Student: The target is a bacterial DUF433 domain-containing protein: MELERYFDFLSPDDIRIKGTRVGIETVLDDYLDGSSPEEIAARDRSLSLEQVYATLLYYFHNRAQMDAYLEAWRAYTEAAWQEQERNPSPAVRRLRELKAHSASGVGIPAL
The starting binder is an antibody Fv: VH: QVQLVQSGAEVKKPGASVKVSCKASGYTFPRSYFHWVRQAPGQGLEWMGRILYGNGTTKYAPRLQDRVTMTRDTSTSTVYMELSSLRSEDTAVYYCARGRLWAGMDYWGQGTTVTVSS VL: DVVMTQSPLSLPVTLGQPASISCKSSQSLRGLYPASGLHWFQQRPGQSPRRLIYKASERDSGVPDRFSGSGSGTDFTLKISRVEAEDVGVYYCMQEKDYPLTFGQGTRLEIK

Computed backbone of the complex, before any changes:
Amino acid sequence: MELERYFDFLSPDDIRIKGTRVGIETVLDDYLDGSSPEEIAARDRSLSLEQVYATLLYYFHNRAQMDAYLEAWRAYTEAAWQEQERNPSPAVRRLRELKAHSASGVGIPAL
Amino acid sequence: QVQLVQSGAEVKKPGASVKVSCKASGYTFPRSYFHWVRQAPGQGLEWMGRILYGNGTTKYAPRLQDRVTMTRDTSTSTVYMELSSLRSEDTAVYYCARGRLWAGMDYWGQGTTVTVSS
Amino acid sequence: DVVMTQSPLSLPVTLGQPASISCKSSQSLRGLYPASGLHWFQQRPGQSPRRLIYKASERDSGVPDRFSGSGSGTDFTLKISRVEAEDVGVYYCMQEKDYPLTFGQGTRLEIK
């Protein structure tokens, strides 16, 4: 159990970095989007560089299963984004209103 | 508790198509997989494919991939399996089953008998 | 395709006696996490399959503790410590490591 000791296996589709609340999908998505391991660790102080590299090694060693893991996570994320588009939070609605006023003219509406 | 309720029995001629529905009674999480498994009379279980509920992506058994289509409708919590160009060897009970990744199928529908007779 | 081979295919057992079913895979089922991608299902006469054991050794909710699963890699075993009349049926193993998912041939358990 050498590499696996870096993780908490809460369920087959929910694997987290031990001692943190960070899911491995977060690190992997950042890496696949082009971030270096060093950039990923710098952005999240709860993560050590060792933990980030362990996550990447686990990904590459288990490529087929990890691709399935990420597919399921992305299906969750897609559903959450679709719900937000139908029922935006108050904060998202306000941001959209501010952007609409900026595009149409000078100044943001007085609150 | 989740229940999977399938559409009723079908009798088809060779060359026709059949579409079986499977409705889930509770909330369906986006990371749920719905599998279709068939069982010919007196035979074992054959996995046909699965659909990932949240985004509709599919994986089919290679033997069936040219004839099977799986879809889902999230507004009705229903998944569908359509099998085309039916043959007599497609006579079977067709099951839908739900599961999360690498946990197998924790809930099974009641089965739908499809009979293909010439 | 991963071939799953069960033995025996027919298993007559006396009530109250133990039963053991073997499942062997044509390739290792070691997966992403420590548990194996091997699951056991029970199909009672005239019923849909039911999950008994998942990830080689995890008993499903409502499954009696007389059922246990063990094994890793290519060799897996389902054990029933004391067979009861309600245990009659066909038992299938299934691998969830590589597509297509594949089942063993089934083991028919009956009371003699």
């Amino acid at each position: 159990m050498e590499l696996e000791r870096y993780f908490d296996f809460l369920s087959p589709d929910d694997i987290r970095i031990k001692g943190t609340r960070v899911g491995i999908e977060t690190v992997l998505d950042d890496y696949l989007d082009g971030s270096s391991p060093e950039e990923i660790a710098a952005r999240d102080r709860s993560l050590s560089l060792e933990q980030v590299y362990a996550t990447l090694l686990y990904y590459f060693h288990n490529r087929a299963q990890m691709d399935a893991y990420l597919e399921a996570w992305r299906a969750y994320t897609e559903a959450a984004w679709q719900e937000q588009e139908r029922n935006p939070s108050p904060a998202v609605r306000r941001l959209r209103e501010l952007k609409a006023h900026s595009a149409s003219g000078v100044g943001i509406p007085a609150l | 508790q989740v229940q999977l309720v399938q559409s009723g029995a079908e009798v088809k001629k060779p060359g026709a198509s059949v579409k079986v529905s499977c409705k889930a009674s509770g909330y369906t999480f986006p990371r749920s997989y719905f599998h279709w498994v068939r069982q010919a009379p007196g035979q074992g279980l054959e996995w046909m494919g699965r659909i990932l509920y949240g985004n509709g992506t599919t994986k089919y058994a290679p033997r069936l991939q040219d004839r099977v289509t799986m879809t889902r409708d999230t507004s009705t919590s229903t998944v569908y399996m359509e099998l085309s160009s039916l043959r007599s060897e497609d006579t079977a009970v067709y099951y839908c089953a739900r599961g999360r990744l690498w946990a197998g199928m924790d809930y099974w529908g009641q089965g739908t008998t499809v009979t293909v007779s010439s | 395709d991963v071939v799953m081979t069960q033995s025996p295919l027919s298993l007559p057992v006396t009530l109250g006696q133990p039963a053991s079913i073997s499942c062997k895979s044509s390739q290792s089922l070691r997966g992403l996490y420590p548990a194996s991608g091997l699951h056991w299902f029970q199909q009672r006469p005239g019923q849909s399959p039911r999950r008994l054991i998942y990830k080689a050794s995890e008993r499903d909710s409502g499954v009696p503790d007389r059922f246990s699963g063990s094994g890793s890699g290519t060799d897996f075993t389902l054990k029933i410590s004391r067979v009861e009349a309600e245990d009659v049926g066909v038992y299938y193993c299934m691998q969830e490591k590589d597509y297509p998912l594949t089942f063993g041939q089934g083991t028919r358990l009956e009371i003699k």
Where is the site?

Tutor: It spans a helical surface of the target, including Glu4, Tyr58 and much of Gln65 to Gln82, plus strand residues Phe9 and Ile15 and loop residues Pro12, Asp13 and Asn62. Numbering is sequential along each chain. Every structure and outcome here is computed, not measured.

Student: The first trial combines heavy-chain Arg31Asn and Tyr33Leu with light-chain Lys97Ser. The starting antibody has no reliable placement, so the old contacts are unknown. Do these edits make it less effective at binding?

Tutor: Yes, it is predicted to be less effective. Its placement stays uncertain, so no contact explains why. The start remains the working design.

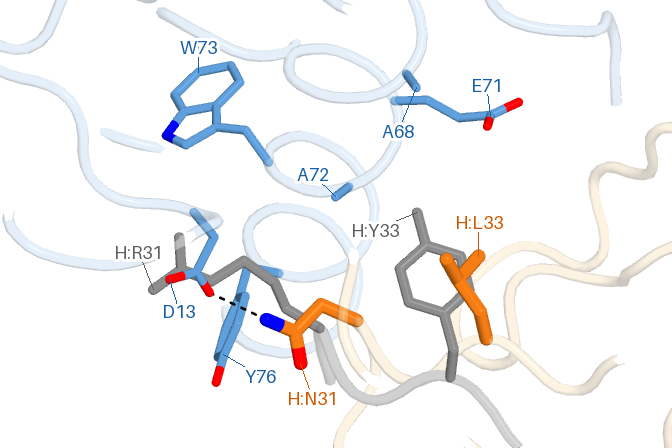
Heavy-chain Arg31Asn and Tyr33Leu, old side chains gray and new ones orange, with target Asp13, Ala68, Glu71, Ala72, Trp73 and Tyr76 in blue. Dashes in these pictures mark polar contacts in a single prediction; only those that persist from model to model count as bonds in the text.

Student: Does a variant with Tyr33Arg in both heavy and light chains, where the old contacts are also unknown, retain less affinity?

Tutor: Yes, its predicted affinity is lower. Again there is no dependable structure to interpret, and both tyrosines stay.

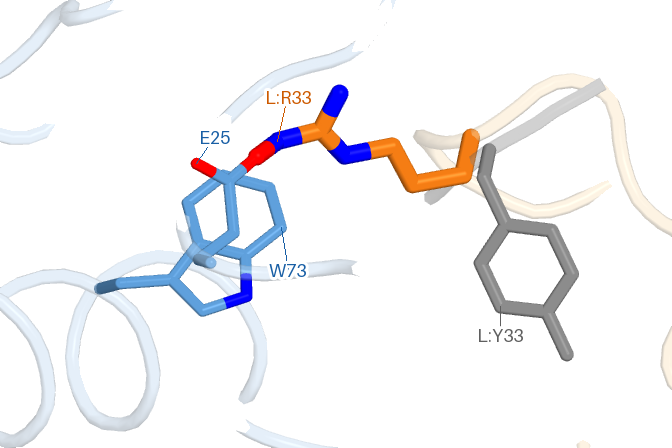
Light-chain Tyr33Arg with target Glu25 and Trp73, the old binder overlaid on the new pose.

Student: Heavy-chain Leu52 has no known partners either. Is binding better after Leu52Ile, or not?

Tutor: Far better, the prediction says, and this becomes the working design. The antibody now has a well-defined position, with Ile52, in its second heavy-chain binding loop, against target Glu71 and Ala75. Isoleucine branches closer to the backbone than leucine, which may fit this helix more snugly.

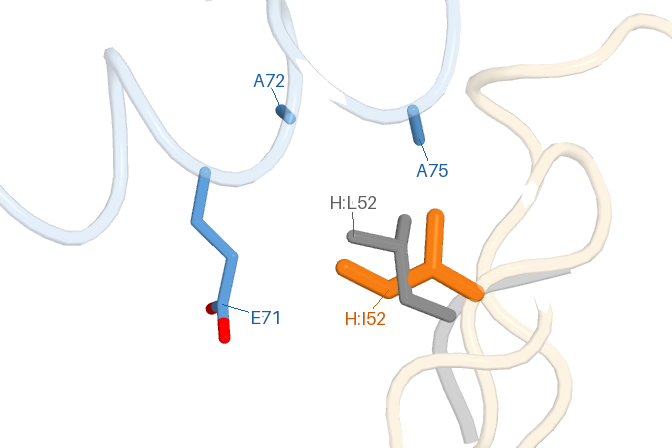
Heavy-chain Leu52Ile with target Glu71, Ala72 and Ala75.

Student: Next come heavy-chain Gly56Ala and Trp102Phe with light-chain Tyr33Gly. Gly56 makes no lasting contact, Trp102 lies against target Pro12, Gln65, Ala68 and Tyr69, and Tyr33 against target Phe9, Ser11 and Pro12. How well does this version bind?

Tutor: Probably better than before, and all three edits carry forward. Ala56 stays out of contact, while Phe102 keeps Pro12 and Gln65. Gly33 hydrogen-bonds through its backbone to target Glu4 and Tyr58, and light-chain Leu32 and Pro34 gain target Ile15 and Phe9, respectively. Removing the tyrosine ring may let this first light-chain loop settle closer, though the trial isolates no single edit.

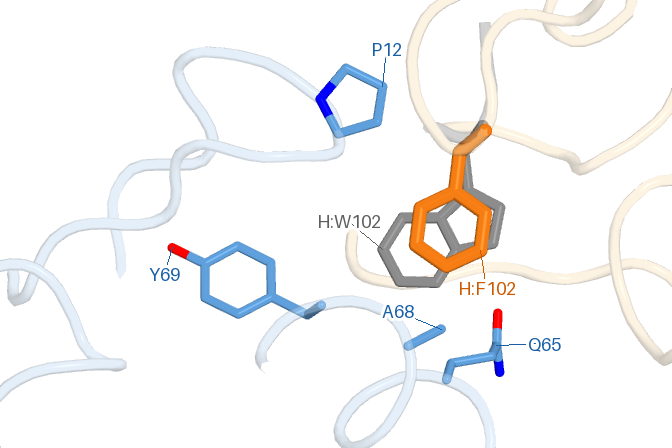
Heavy-chain Trp102Phe with target Pro12, Gln65, Ala68 and Tyr69.

Student: Heavy-chain Phe102, in the third loop, now touches target Pro12 and Gln65. Is binding preserved with the reversal, Phe102Trp?

Tutor: Yes, predicted binding is essentially preserved. Tryptophan regains target Ala68 and Tyr69, but heavy-chain Leu101 loses Ala68, perhaps an even trade. The preceding gain therefore probably owes more to the other edits. Phe102 stays.

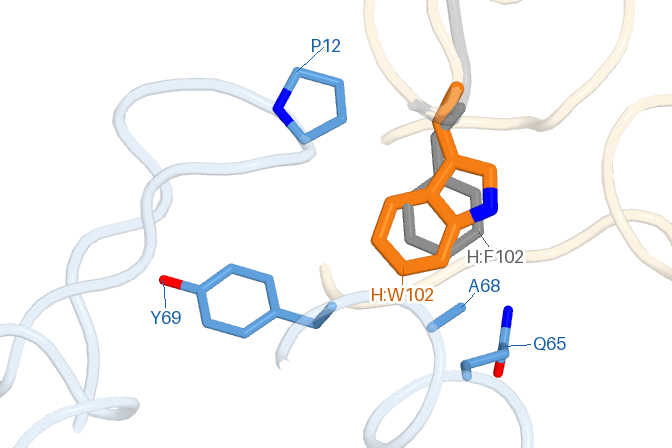
Heavy-chain Phe102Trp with target Pro12, Gln65, Ala68 and Tyr69.

Student: Heavy-chain Arg31, in the first loop, forms a salt bridge with target Asp13, hydrogen-bonds to its backbone, and rests on Ala72 and Tyr76. Light-chain Glu58 has no consistent target partner. Are Arg31Lys and Glu58Asp together likely to harm binding?

Tutor: No, they are predicted to help, and both join the working design. Lys31 keeps arginine's contacts and adds target Trp73, while heavy-chain Phe29 and Pro30 gain target Tyr76. Asp58 remains unengaged. The slimmer lysine may let its loop approach the aromatic rings while keeping the charge pair, but the edits are not tested separately.

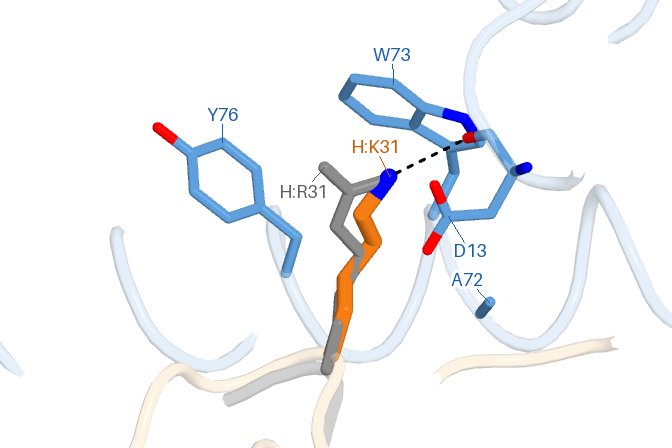
Heavy-chain Arg31Lys with target Asp13, Ala72, Trp73 and Tyr76.

Student: Heavy-chain Arg100 also pairs with target Asp13, heavy-chain Phe102 touches Pro12 and Gln65, and light-chain Gly33 bonds to Glu4 and Tyr58. Do Arg100Asn, Phe102Ser and Gly33Lys render the binder less effective?

Tutor: Yes, far less effective in the prediction, so they are dropped. The antibody can no longer be placed reliably. Losing a salt bridge, losing a ring or crowding the glycine's space could each contribute.

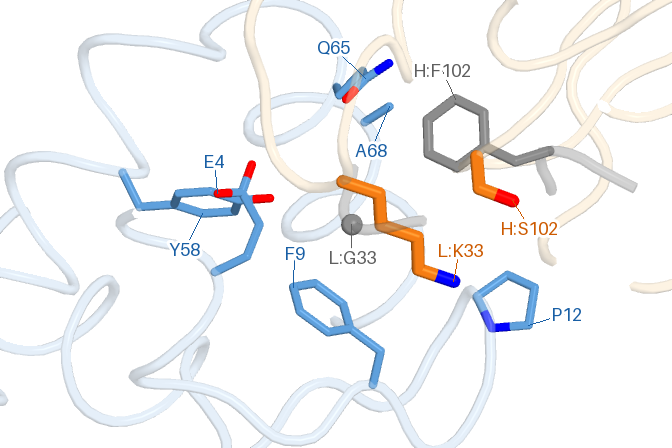
Light-chain Gly33Lys and heavy-chain Phe102Ser with target Glu4, Phe9, Pro12, Tyr58, Gln65 and Ala68.

Student: Heavy-chain Thr57 leans on target Glu71. Does the Thr57Ser variant retain less affinity than the working design?

Tutor: No, its computed affinity is about the same. Serine hydrogen-bonds to Glu71, heavy-chain Lys31 adds packing against target Asp13, and light-chain Arg30 gains a salt bridge with target Glu4. New polar bonds may barely repay the cost of displacing water. Thr57 stays.

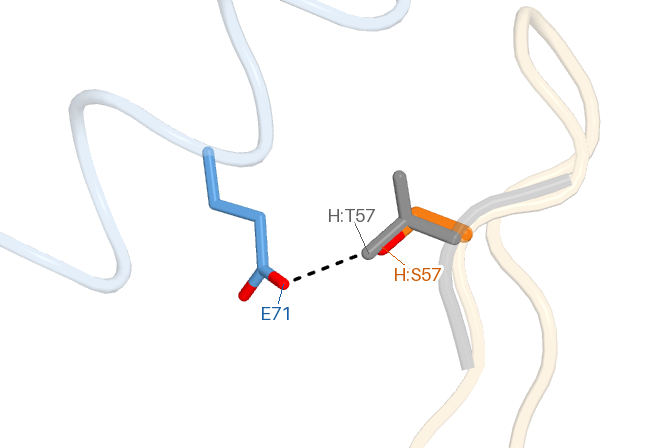
Heavy-chain Thr57Ser with target Glu71.

Student: Heavy-chain Pro30 meets target Tyr76 and Ala79, and heavy-chain Phe102 meets Pro12 and Gln65. Is binding better after Pro30Ala with Phe102Gly, or not?

Tutor: Not better; predicted binding is about unchanged, and neither is kept. Ala30 holds only Tyr76, Gly102 just grazes Pro12, and heavy-chain Lys31 adds packing against target Asp13. The ring at 102 seems dispensable, unless the other edit compensates.

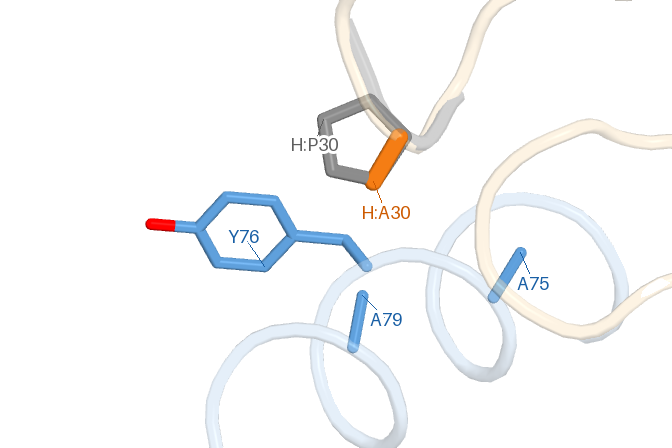
Heavy-chain Pro30Ala with target Ala75, Tyr76 and Ala79.

Student: Heavy-chain Phe102Trp comes up again, now in the working design with heavy-chain Lys31, where phenylalanine still touches target Pro12 and Gln65. How well does it bind?

Tutor: Probably about as well as before. The modelled tryptophan reaches only those same residues, so its extra bulk apparently adds nothing. Phe102 remains.

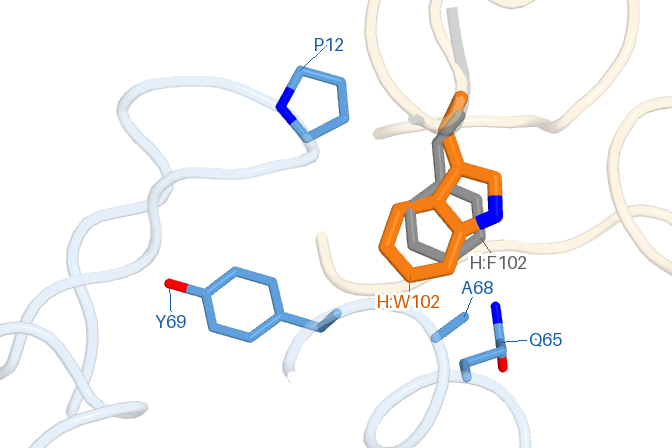
Heavy-chain Phe102Trp beside target Pro12, Gln65, Ala68 and Tyr69.

Student: Heavy-chain Gly54 skims target Ala75, Ala79 and Gln82. Light-chain Leu32 nestles among target Ile15, Tyr58, Asn62, Gln65 and Met66. Is binding preserved with Gly54Phe and Leu32Met?

Tutor: No, predicted binding is greatly reduced, and both are discarded. Met32 keeps leucine's partners and adds target Tyr69. Phe54 presses on Ala79, but heavy-chain Phe29 loses target Tyr76, heavy-chain Ile52 loses Ala75, and heavy-chain Asn55 loses its hydrogen bond to Glu78. The new ring may wedge the heavy chain away from the helix, although methionine could share the blame.

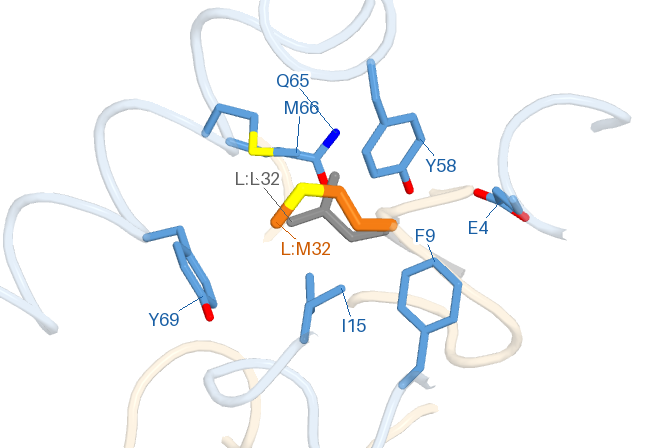
Light-chain Leu32Met with target Glu4, Phe9, Ile15, Tyr58, Gln65, Met66 and Tyr69.

Student: Heavy-chain Phe29 touches target Tyr76, light-chain Leu32 occupies that same patch around Ile15, and light-chain Pro34 touches Phe9. Are Phe29Leu, Leu32Arg and Pro34Ile likely to be harmful?

Tutor: Yes, they are expected to harm binding, and none is kept. Leu29 falls out of contact, and Ile34 meets target Gln65 instead of Phe9. Arg32 forms a salt bridge with target Glu4 and a backbone hydrogen bond to Tyr58, and still touches Asn62, but leaves Ile15, Gln65 and Met66. Light-chain Gly33 loses its hydrogen bonds, and light-chain Lys55 loses target Pro12. The new charge pair seems poor compensation for the disturbed packing.

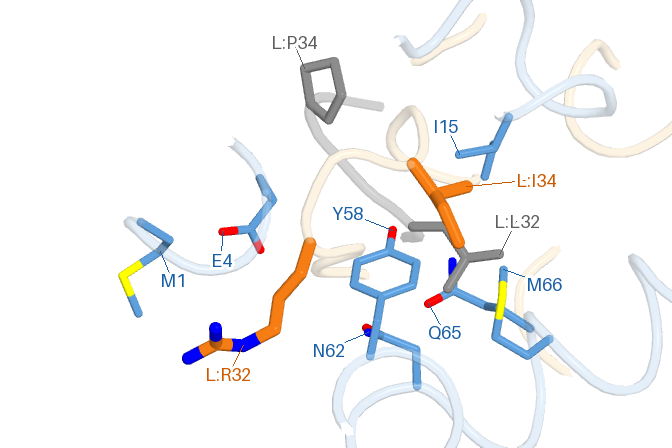
Light-chain Leu32Arg and Pro34Ile with target Glu4, Ile15, Tyr58, Asn62, Gln65 and Met66, the old binder overlaid on the new pose.

Student: Does heavy-chain Pro30Leu, replacing the proline against target Tyr76 and Ala79, make the binder less effective?

Tutor: Yes, less effective as modelled, so proline stays. Leucine keeps both contacts, but heavy-chain Lys31 loses target Trp73. Since alanine is tolerated in its paired trial, added bulk seems a likelier cause than lost rigidity.

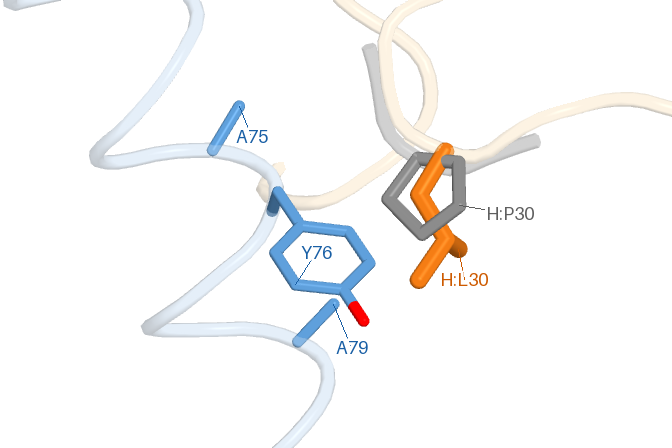
Heavy-chain Pro30Leu with target Ala75, Tyr76 and Ala79.

Student: Light-chain Gly31 only brushes target Gln65. Does the Gly31Leu variant retain less affinity?

Tutor: No, predicted affinity is about the same. Leucine also just brushes Gln65, apparently finding little to grip. Gly31 stays.

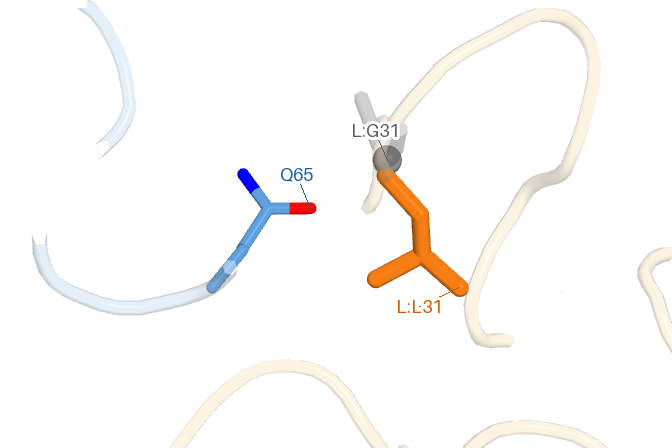
Light-chain Gly31Leu with target Gln65.

Student: Which design is best overall?

Tutor: The one with heavy-chain Arg31Lys, Leu52Ile, Gly56Ala and Trp102Phe, plus light-chain Tyr33Gly and Glu58Asp. It has a confidently modelled interface and is predicted to bind far better than the start: VH: QVQLVQSGAEVKKPGASVKVSCKASGYTFPKSYFHWVRQAPGQGLEWMGRIIYGNATTKYAPRLQDRVTMTRDTSTSTVYMELSSLRSEDTAVYYCARGRLFAGMDYWGQGTTVTVSS VL: DVVMTQSPLSLPVTLGQPASISCKSSQSLRGLGPASGLHWFQQRPGQSPRRLIYKASDRDSGVPDRFSGSGSGTDFTLKISRVEAEDVGVYYCMQEKDYPLTFGQGTRLEIK

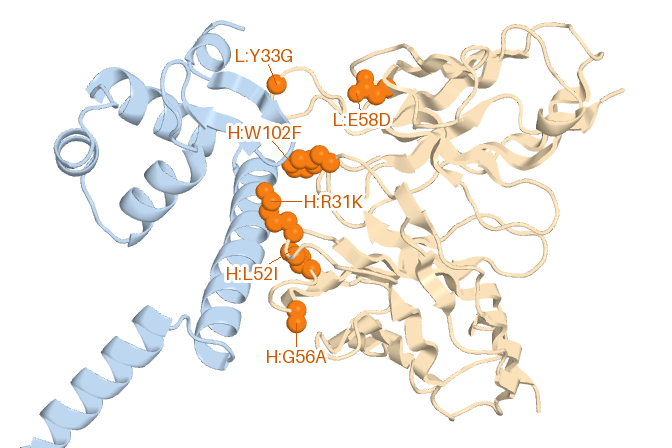
The whole final complex, target pale blue and binder pale orange, with side chains that differ from the start as orange spheres.

Student: What does this target want from a binder?

Tutor: The predictions favor a close fit along the helix. In the heavy chain, the clearest preference is isoleucine over leucine at 52, against target Glu71 and Ala75. Nearby, heavy-chain Arg50 pairs with Glu71 and heavy-chain Asn55 bonds to Glu78. Positive side chains at heavy-chain 31 and 100 meet target Asp13, while heavy-chain Phe29 and a compact residue at 30 cover Tyr76.

In the light chain, the favored arrangement is a hydrophobic residue at 32 against target Ile15 and Met66, glycine at 33 with its backbone bonded to Glu4 and Tyr58, and proline at 34 on Phe9.

Heavy-chain 57 and 102 and light-chain 31 appear more forgiving. The predictions argue against bulk at heavy-chain 30 and, from combined edits only, against bulk at heavy-chain 54, losing the charge at heavy-chain 100, or long positive side chains at light-chain 32 and 33.